# Designing a nanobody against a RelE family toxin

The target is a type II toxin-antitoxin system RelE family toxin from Lentisphaera.

Target sequence: MSNYKIEFKKSALKEIEKINKTDAKKIMIRIGELASEPRPFNCIKLTNDDKYRVRVGDYRVLYEIIDELLVINVVKIKHRKEVYKQN

Starting nanobody, numbered sequentially along the chain: QVKLEESGGGLVQAGGSLRLSCAASERSASESVMAWFRQAPGAEREFVAVISAGGERTYYADSVKGRFTISRDNAKVTVYLQMNNLKREDTAVYFCAVLRSRSSVTRPESYDYWGQGTQVTVSS

Co-folded model of the target and the binder:
């Protein structure tokens, strides 16, 4: 059984800290589920930059899968209405 | 801008060991996937080993698996390559590199920042 290690970019950790506790818990649970299923049925692959996206309520989680390392790197966590602002 | 400086190369007898180090100038490198590549004269750069940002996951080229160990010390922003049971075919310039945010970790074009390299020469 392969379990992926979940890693976070520092900026993604800061984004989750600003989200209310209820939504942050839901987001963290869904991120944790990626460890055993990195490509859930409802994920979207963003082919141009080799990233994946899942929805959790009103939020979108952008992540990378590095199969050779069995690592998922969470890159960005944004409310769906904030997708126009990239830092 | 990340500056990478490799060290620890040199001349070693076949069967011997060396430990390479790669120090990064920017703390941000401790949040990045880092890798070692090598280049023999007249050859293309080839993948050697890669380590996750957290340091807990590694992947190796088949030619070095079981003999080389990649590790990192994120407090020192440094990546290491312990090379054991060295063979003549390990002779090359060794480069460390920092991954751009791509998932193709074994290809040189996935890496944005490279060191200048350190020579490893394995004599019989």
């Amino acid at each position: 059984m392969s379990n992926y290690k979940i890693e976070f970019k520092k900026s993604a950790l800061k984004e989750i800290e600003k989200i209310n506790k209820t939504d942050a818990k839901k987001i963290m649970i869904r991120i944790g589920e990626l460890a055993s299923e990195p490509r859930p049925f409802n994920c979207i692959k963003l082919t141009n930059d080799d990233k994946y996206r899942v929805r959790v309520g009103d939020y979108r989680v952008l992540y990378e899968i590095i199969d050779e390392l069995l690592v998922i790197n969470v890159v960005k966590i944004k409310h769906r209405k904030e997708v126009y602002k990239q830092n | 801008q990340v500056k990478l400086e490799e060290s620890g190369g040199g001349l070693v007898q076949a069967g011997g060991s060396l430990r390479l180090s790669c120090a990064a100038s920017e703390r941000s490198a401790s949040e990045s996937v880092m890798a070692w590549f090598r280049q023999a004269p007249g050859a293309e750069r080839e993948f050697v080993a890669v380590i996750s940002a957290g340091g807990e996951r590694t992947y190796y080229a088949d030619s070095v698996k079981g003999r080389f160990t990649i590790s990192r010390d994120n407090a020192k922003v440094t990546v290491y390559l312990q090379m054991n049971n060295l063979k003549r075919e390990d002779t090359a310039v060794y480069f460390c590199a920092v991954l751009r945010s791509r998932s193709s970790v074994t290809r040189p074009e996935s890496y944005d920042y490279w060191g200048q390299g350190t020579q490893v020469t394995v004599s019989s």

All structures and binding outcomes here are computed predictions, with no experiment behind them.

## CDR2 and its neighbors

The backbone of nanobody G54, in CDR2, hydrogen bonds to target E7, so what does G54S do? Predicted affinity is about the same. Serine also bonds to E7, and the starting design remains the baseline.

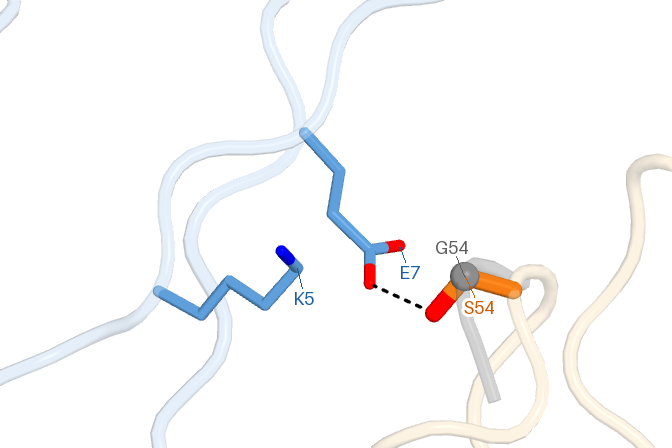
G54S beside target K5 and E7, with the old side chain gray, the new one orange and target residues blue. The close-ups each come from a single predicted structure, whose polar contacts are dashed; some don't hold up in repeat predictions, and the text doesn't count them.

Nanobody S52 hydrogen bonds to the same glutamate; how does S52V fare? This mutant is strongly disfavored by the calculation, which finds no reliable binding pose. Valine lacks the hydroxyl, and its branching may crowd the site.

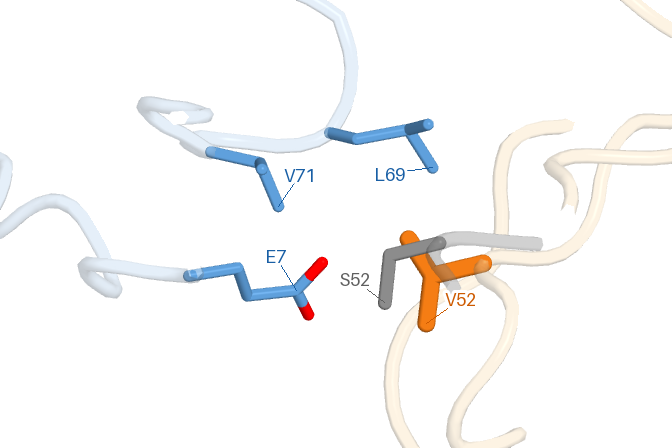
S52V with target E7, L69 and V71.

What about V50W with R57V? Nanobody V50 rests on target L69, while R57 lies against target K5, L69 and V71 and bonds to the backbone of N3, L69 and L70. The mutant is a far poorer predicted binder, again without a trustworthy pose. Tryptophan's bulk or the loss of arginine's bonds could be responsible.

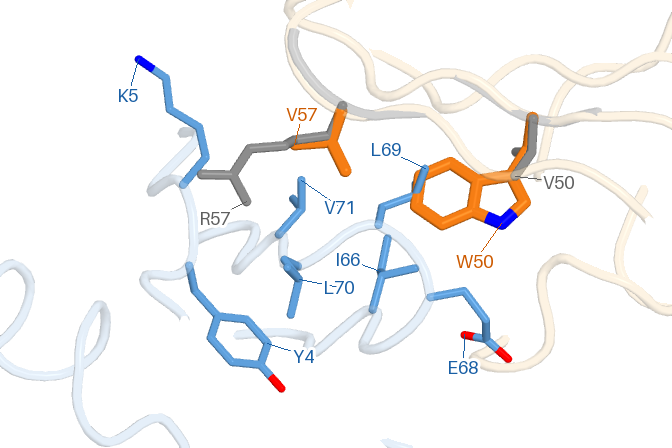
V50W and R57V, laid onto the earlier pose, near target K5, L69, L70 and V71.

What happens when S52G removes the hydroxyl that bonds to target E7, and V105S replaces a CDR3 valine lying on target I66 and E68? The modelled interaction barely changes. Glycine only grazes target L69, while the new serine bonds to E68. Unless that compensates, the hydroxyl at 52 is dispensable, pointing to crowding as valine's problem there.

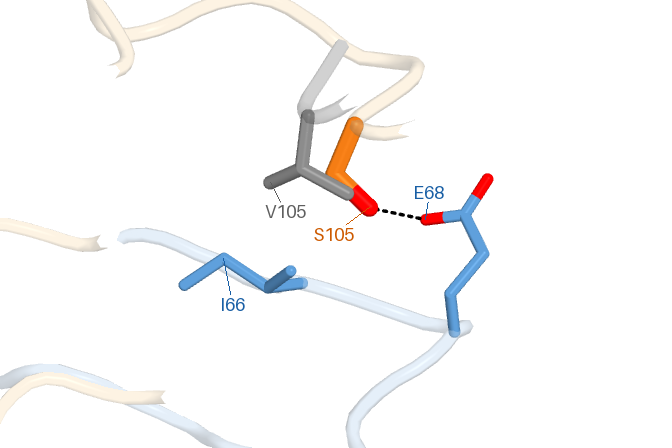
V105S with target I66 and E68.

Nanobody A53 hardly reaches target E7, and Y59 leans on target E68; what comes of A53V with Y59W? Predicted affinity decreases. The backbone of V53 bonds to E7, but tryptophan merely brushes E68 and L69, and nanobody E31 loses its hold on target K10. The larger ring may shift the pose, though neither replacement is tested alone.

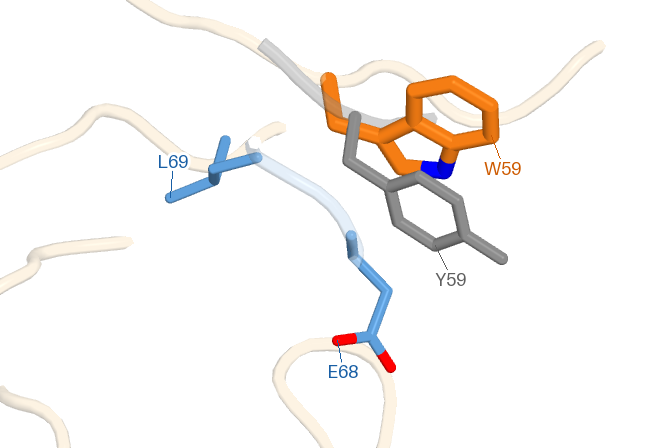
Y59W with target E68 and L69.

## The flanking loops, CDR1 and CDR3

In CDR1, E31 lies against target K10 and bonds to its backbone. What if E31D is paired with V105A, trimming the valine on target I66 and E68? The calculation favors this mutant, which becomes the baseline. D31 keeps the K10 contacts and adds packing on target K9, while A105 sits against E68 and bonds to it through its backbone. Shorter side chains may let both loops settle closer, but the credit cannot be divided.

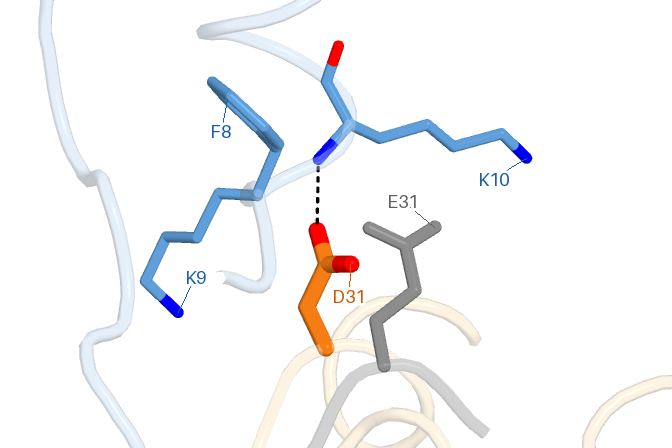
E31D with target F8, K9 and K10.

Nanobody V33 in CDR1 touches the hydrophobic target residues I66 and L69; how does V33H compare? It is expected to be a much weaker binder. Histidine touches the same pair, so the contacts alone do not explain the drop. A larger, polar ring may be costly to bury there.

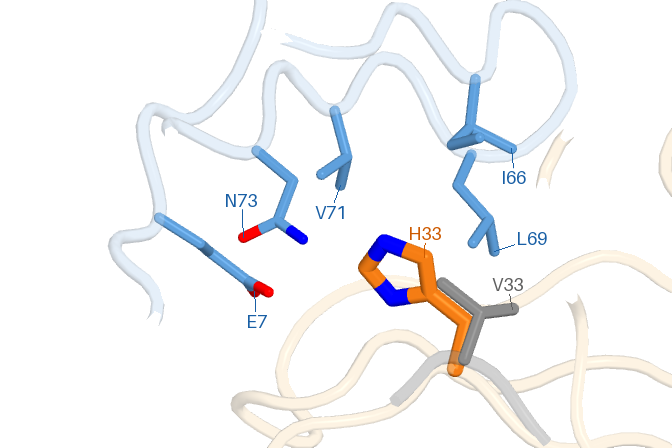
V33H among target E7, I66, L69, V71 and N73.

In CDR3, R102 forms a salt bridge with target D50, so what is the effect of R102L? Predicted affinity holds roughly steady, and the baseline stays. Leucine scarcely meets D50, which suggests the bridge contributes little.

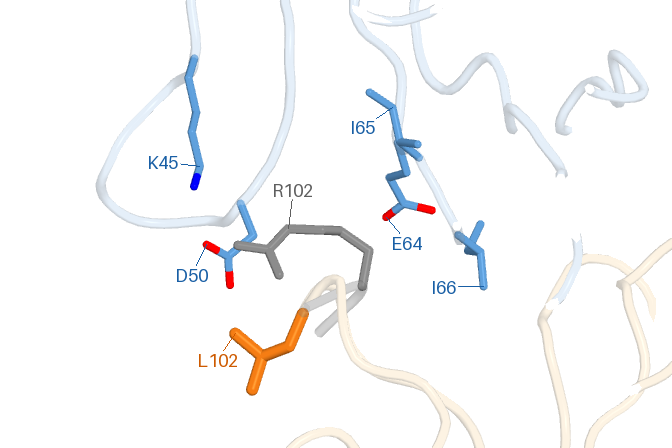
R102L near target D50, E64 and I66.

## The central strands and their edges

In the baseline, the backbone of nanobody A53 bonds to target E7; what does A53I bring? The modelled interaction gets stronger, and this mutant is the new baseline. Isoleucine keeps the bond and reaches target N73, probably covering surface that alanine leaves open.

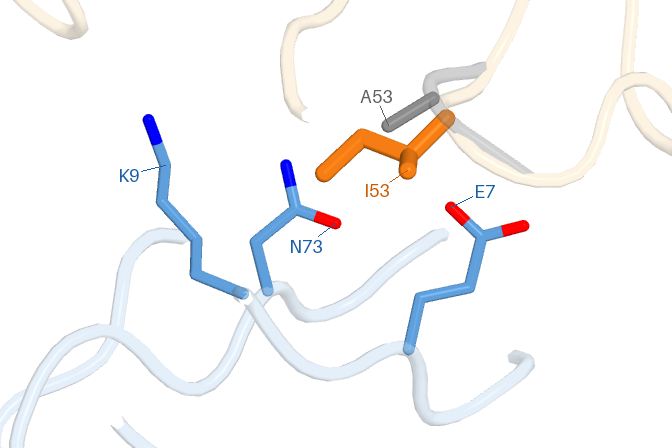
A53I with target E7, K9 and N73.

Nanobody D31 contacts target K9 and K10, while R57 spans target K5, L69 and V71 and bonds to the L69 and L70 backbone. What follows from D31E with R57V? Predicted affinity decreases sharply. E31 retains only K10, and valine keeps arginine's packing partners but none of its hydrogen bonds. Both mutants carrying R57V fare badly, suggesting that those bonds matter, although each has a second replacement.

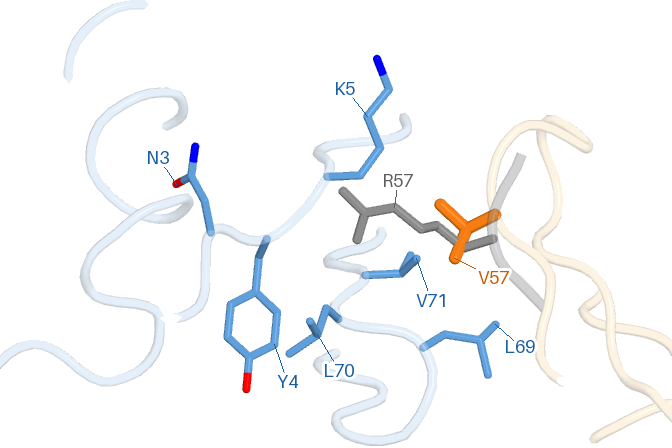
R57V with target N3, K5, L69, L70 and V71.

By now nanobody R102 only skims target D49 and D50; what does R102P do? The mutant is a better predicted binder and takes over as the baseline. Proline nestles against target D50, E64 and I66, and nanobody S103 bonds to D50, though S101 and S104 lose their bonds to the target. Since leucine gives no gain, proline's compact ring and backbone rigidity are the likely advantages.

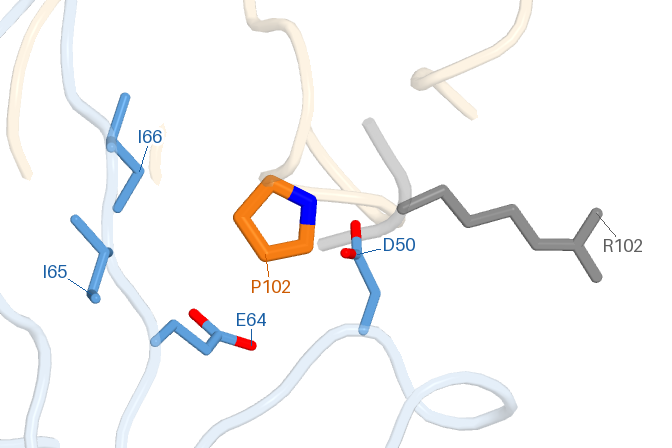
R102P with target D50, E64, I65 and I66, the old binder laid onto the new pose.

Nanobody G54 still bonds to target E7 through its backbone; does G54A make a difference? The calculation shows no real preference, so glycine stays. Alanine keeps the bond and adds packing on E7. As with serine, a small side chain seems simply tolerated.

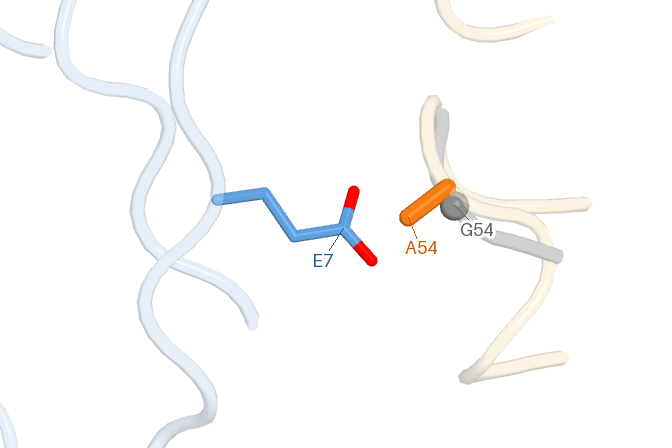
G54A beside target E7.

Nanobody I53 lies on target K9 and N73, and both it and G54 make backbone bonds to E7. Where do I53R and G54N lead together? The modelled interaction gets much weaker. Arginine touches only N73, asparagine rests on E7, and both backbone bonds vanish. The larger polar side chains may displace the loop, with arginine perhaps also repelled by K9.

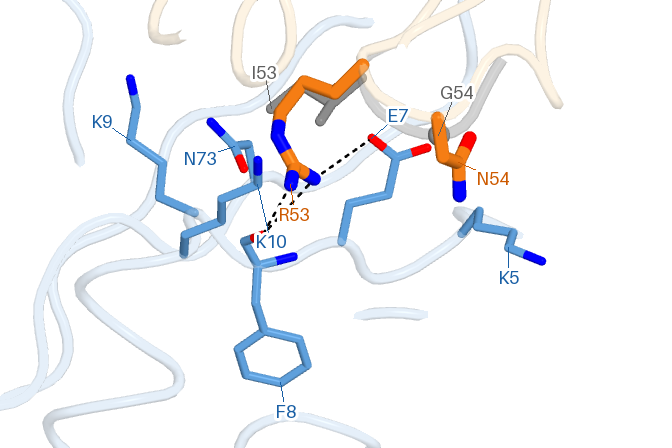
I53R and G54N near target E7, K9 and N73.

What about I53N alone, in place of the isoleucine contacting target E7, K9 and N73? It is a poorer predicted binder. Asparagine makes only glancing contact with target E7, F8 and N73, and the backbone bond is gone. Nonpolar packing here probably helps seat the loop.

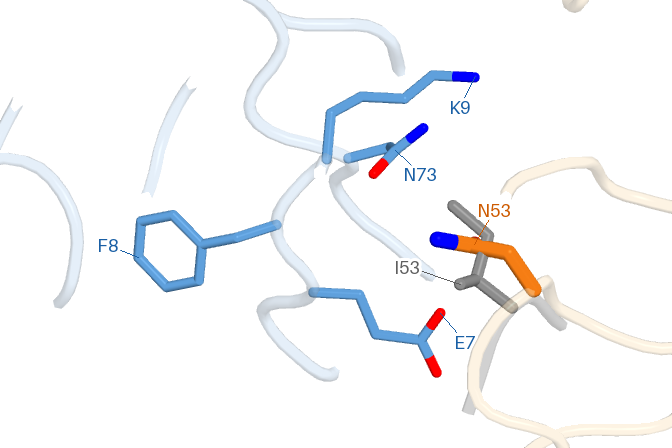
I53N with target E7, F8, K9 and N73.

Nanobody D31 holds target K9 and K10, and I53 holds E7, K9 and N73; how do D31L and I53A play out? This mutant is heavily disfavored by the calculation. Leucine barely reaches K10, alanine barely reaches E7, and nanobody S30 loses its bond to K10. Reverting to alanine presumably undoes the earlier gain, and leucine may add to the loss by removing an acid beside the lysines.

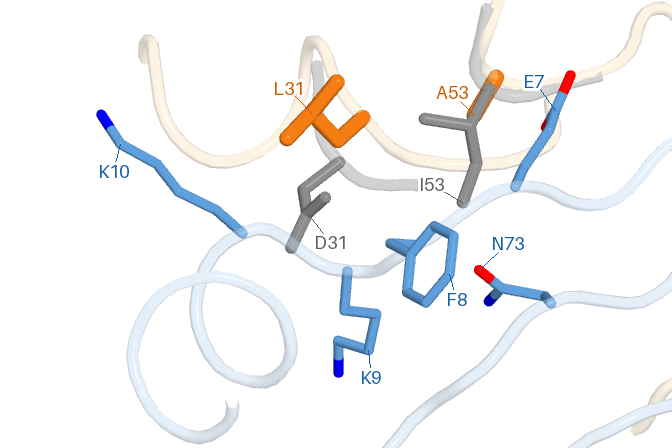
D31L and I53A near target E7, K9, K10 and N73.

In CDR2, E56 packs against target K5 and forms a salt bridge with it; what does E56D change? Predicted affinity is essentially unmoved, as is the baseline. Aspartate keeps both interactions, probably because the flexible lysine can meet either acid.

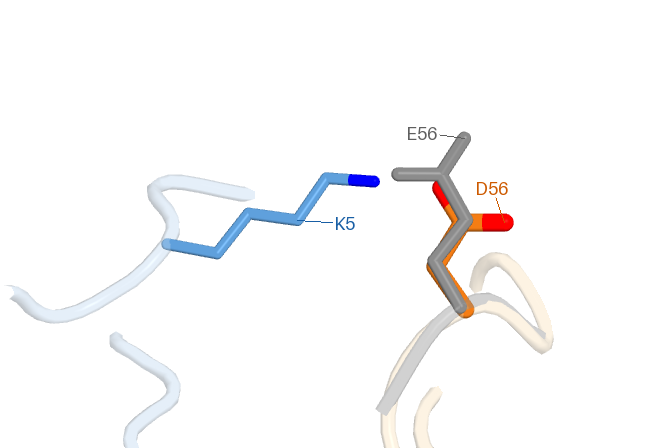
E56D with target K5.

With nanobody D31 on target K9 and K10, and S52 bonded to target E7, what results from D31Y and S52R? A far weaker binder is expected. Arginine forms a salt bridge with E7 and touches target I66 and V71, but tyrosine finds no lasting contact. Nanobody S30 also lets go of K10, and I53 loses its E7 bond and K9 packing. Either bulky replacement could be prying the loops away.

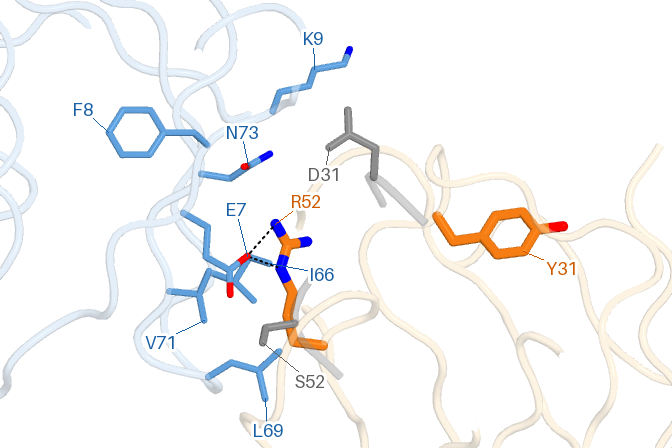
D31Y and S52R near target E7, K9, I66 and V71.

## The whole interface

The best design carries E31D, A53I, R102P and V105A. Its modelled interface is confident, and it is a far better predicted binder than the start.

Final sequence: QVKLEESGGGLVQAGGSLRLSCAASERSASDSVMAWFRQAPGAEREFVAVISIGGERTYYADSVKGRFTISRDNAKVTVYLQMNNLKREDTAVYFCAVLRSPSSATRPESYDYWGQGTQVTVSS

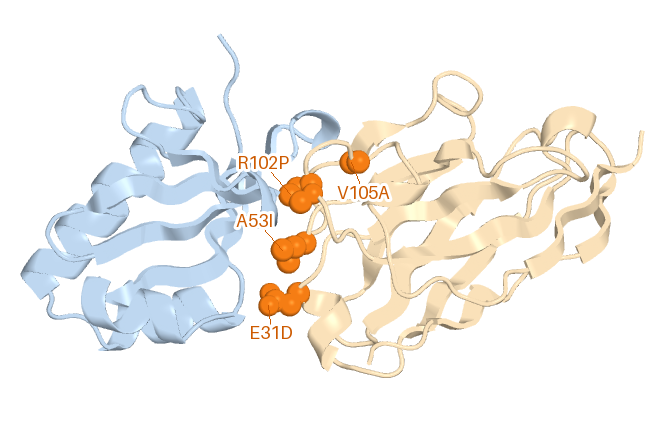
The final complex, with the target pale blue, the binder pale orange and side chains that differ from the start as orange spheres.

What does this target want? The predictions favor an interface centered on CDR2, where a small residue at 52 and the backbone of 53 and 54 sit against target E7. Position 53 does best with nonpolar isoleucine reaching target K9 and N73, while 54 accepts glycine, alanine or serine. Either acid at 56 pairs with target K5, and R57 appears worth keeping for its bonds to the target's backbone. Nanobody V50 and Y59 cover target L69 and E68.

On the flanks, the favored design has S30 and a short acid at 31 by the target's K9 and K10, proline at 102 against target D50, E64 and I66, S103 bonding to D50, and alanine at 105 against E68.

The predictions argue against valine at 52, histidine at 33 and asparagine at 53. Less certainly, because these replacements come in pairs, they also discourage tryptophan at 50 or 59, arginine at 52 or 53, asparagine at 54, valine at 57, and leucine or tyrosine at 31.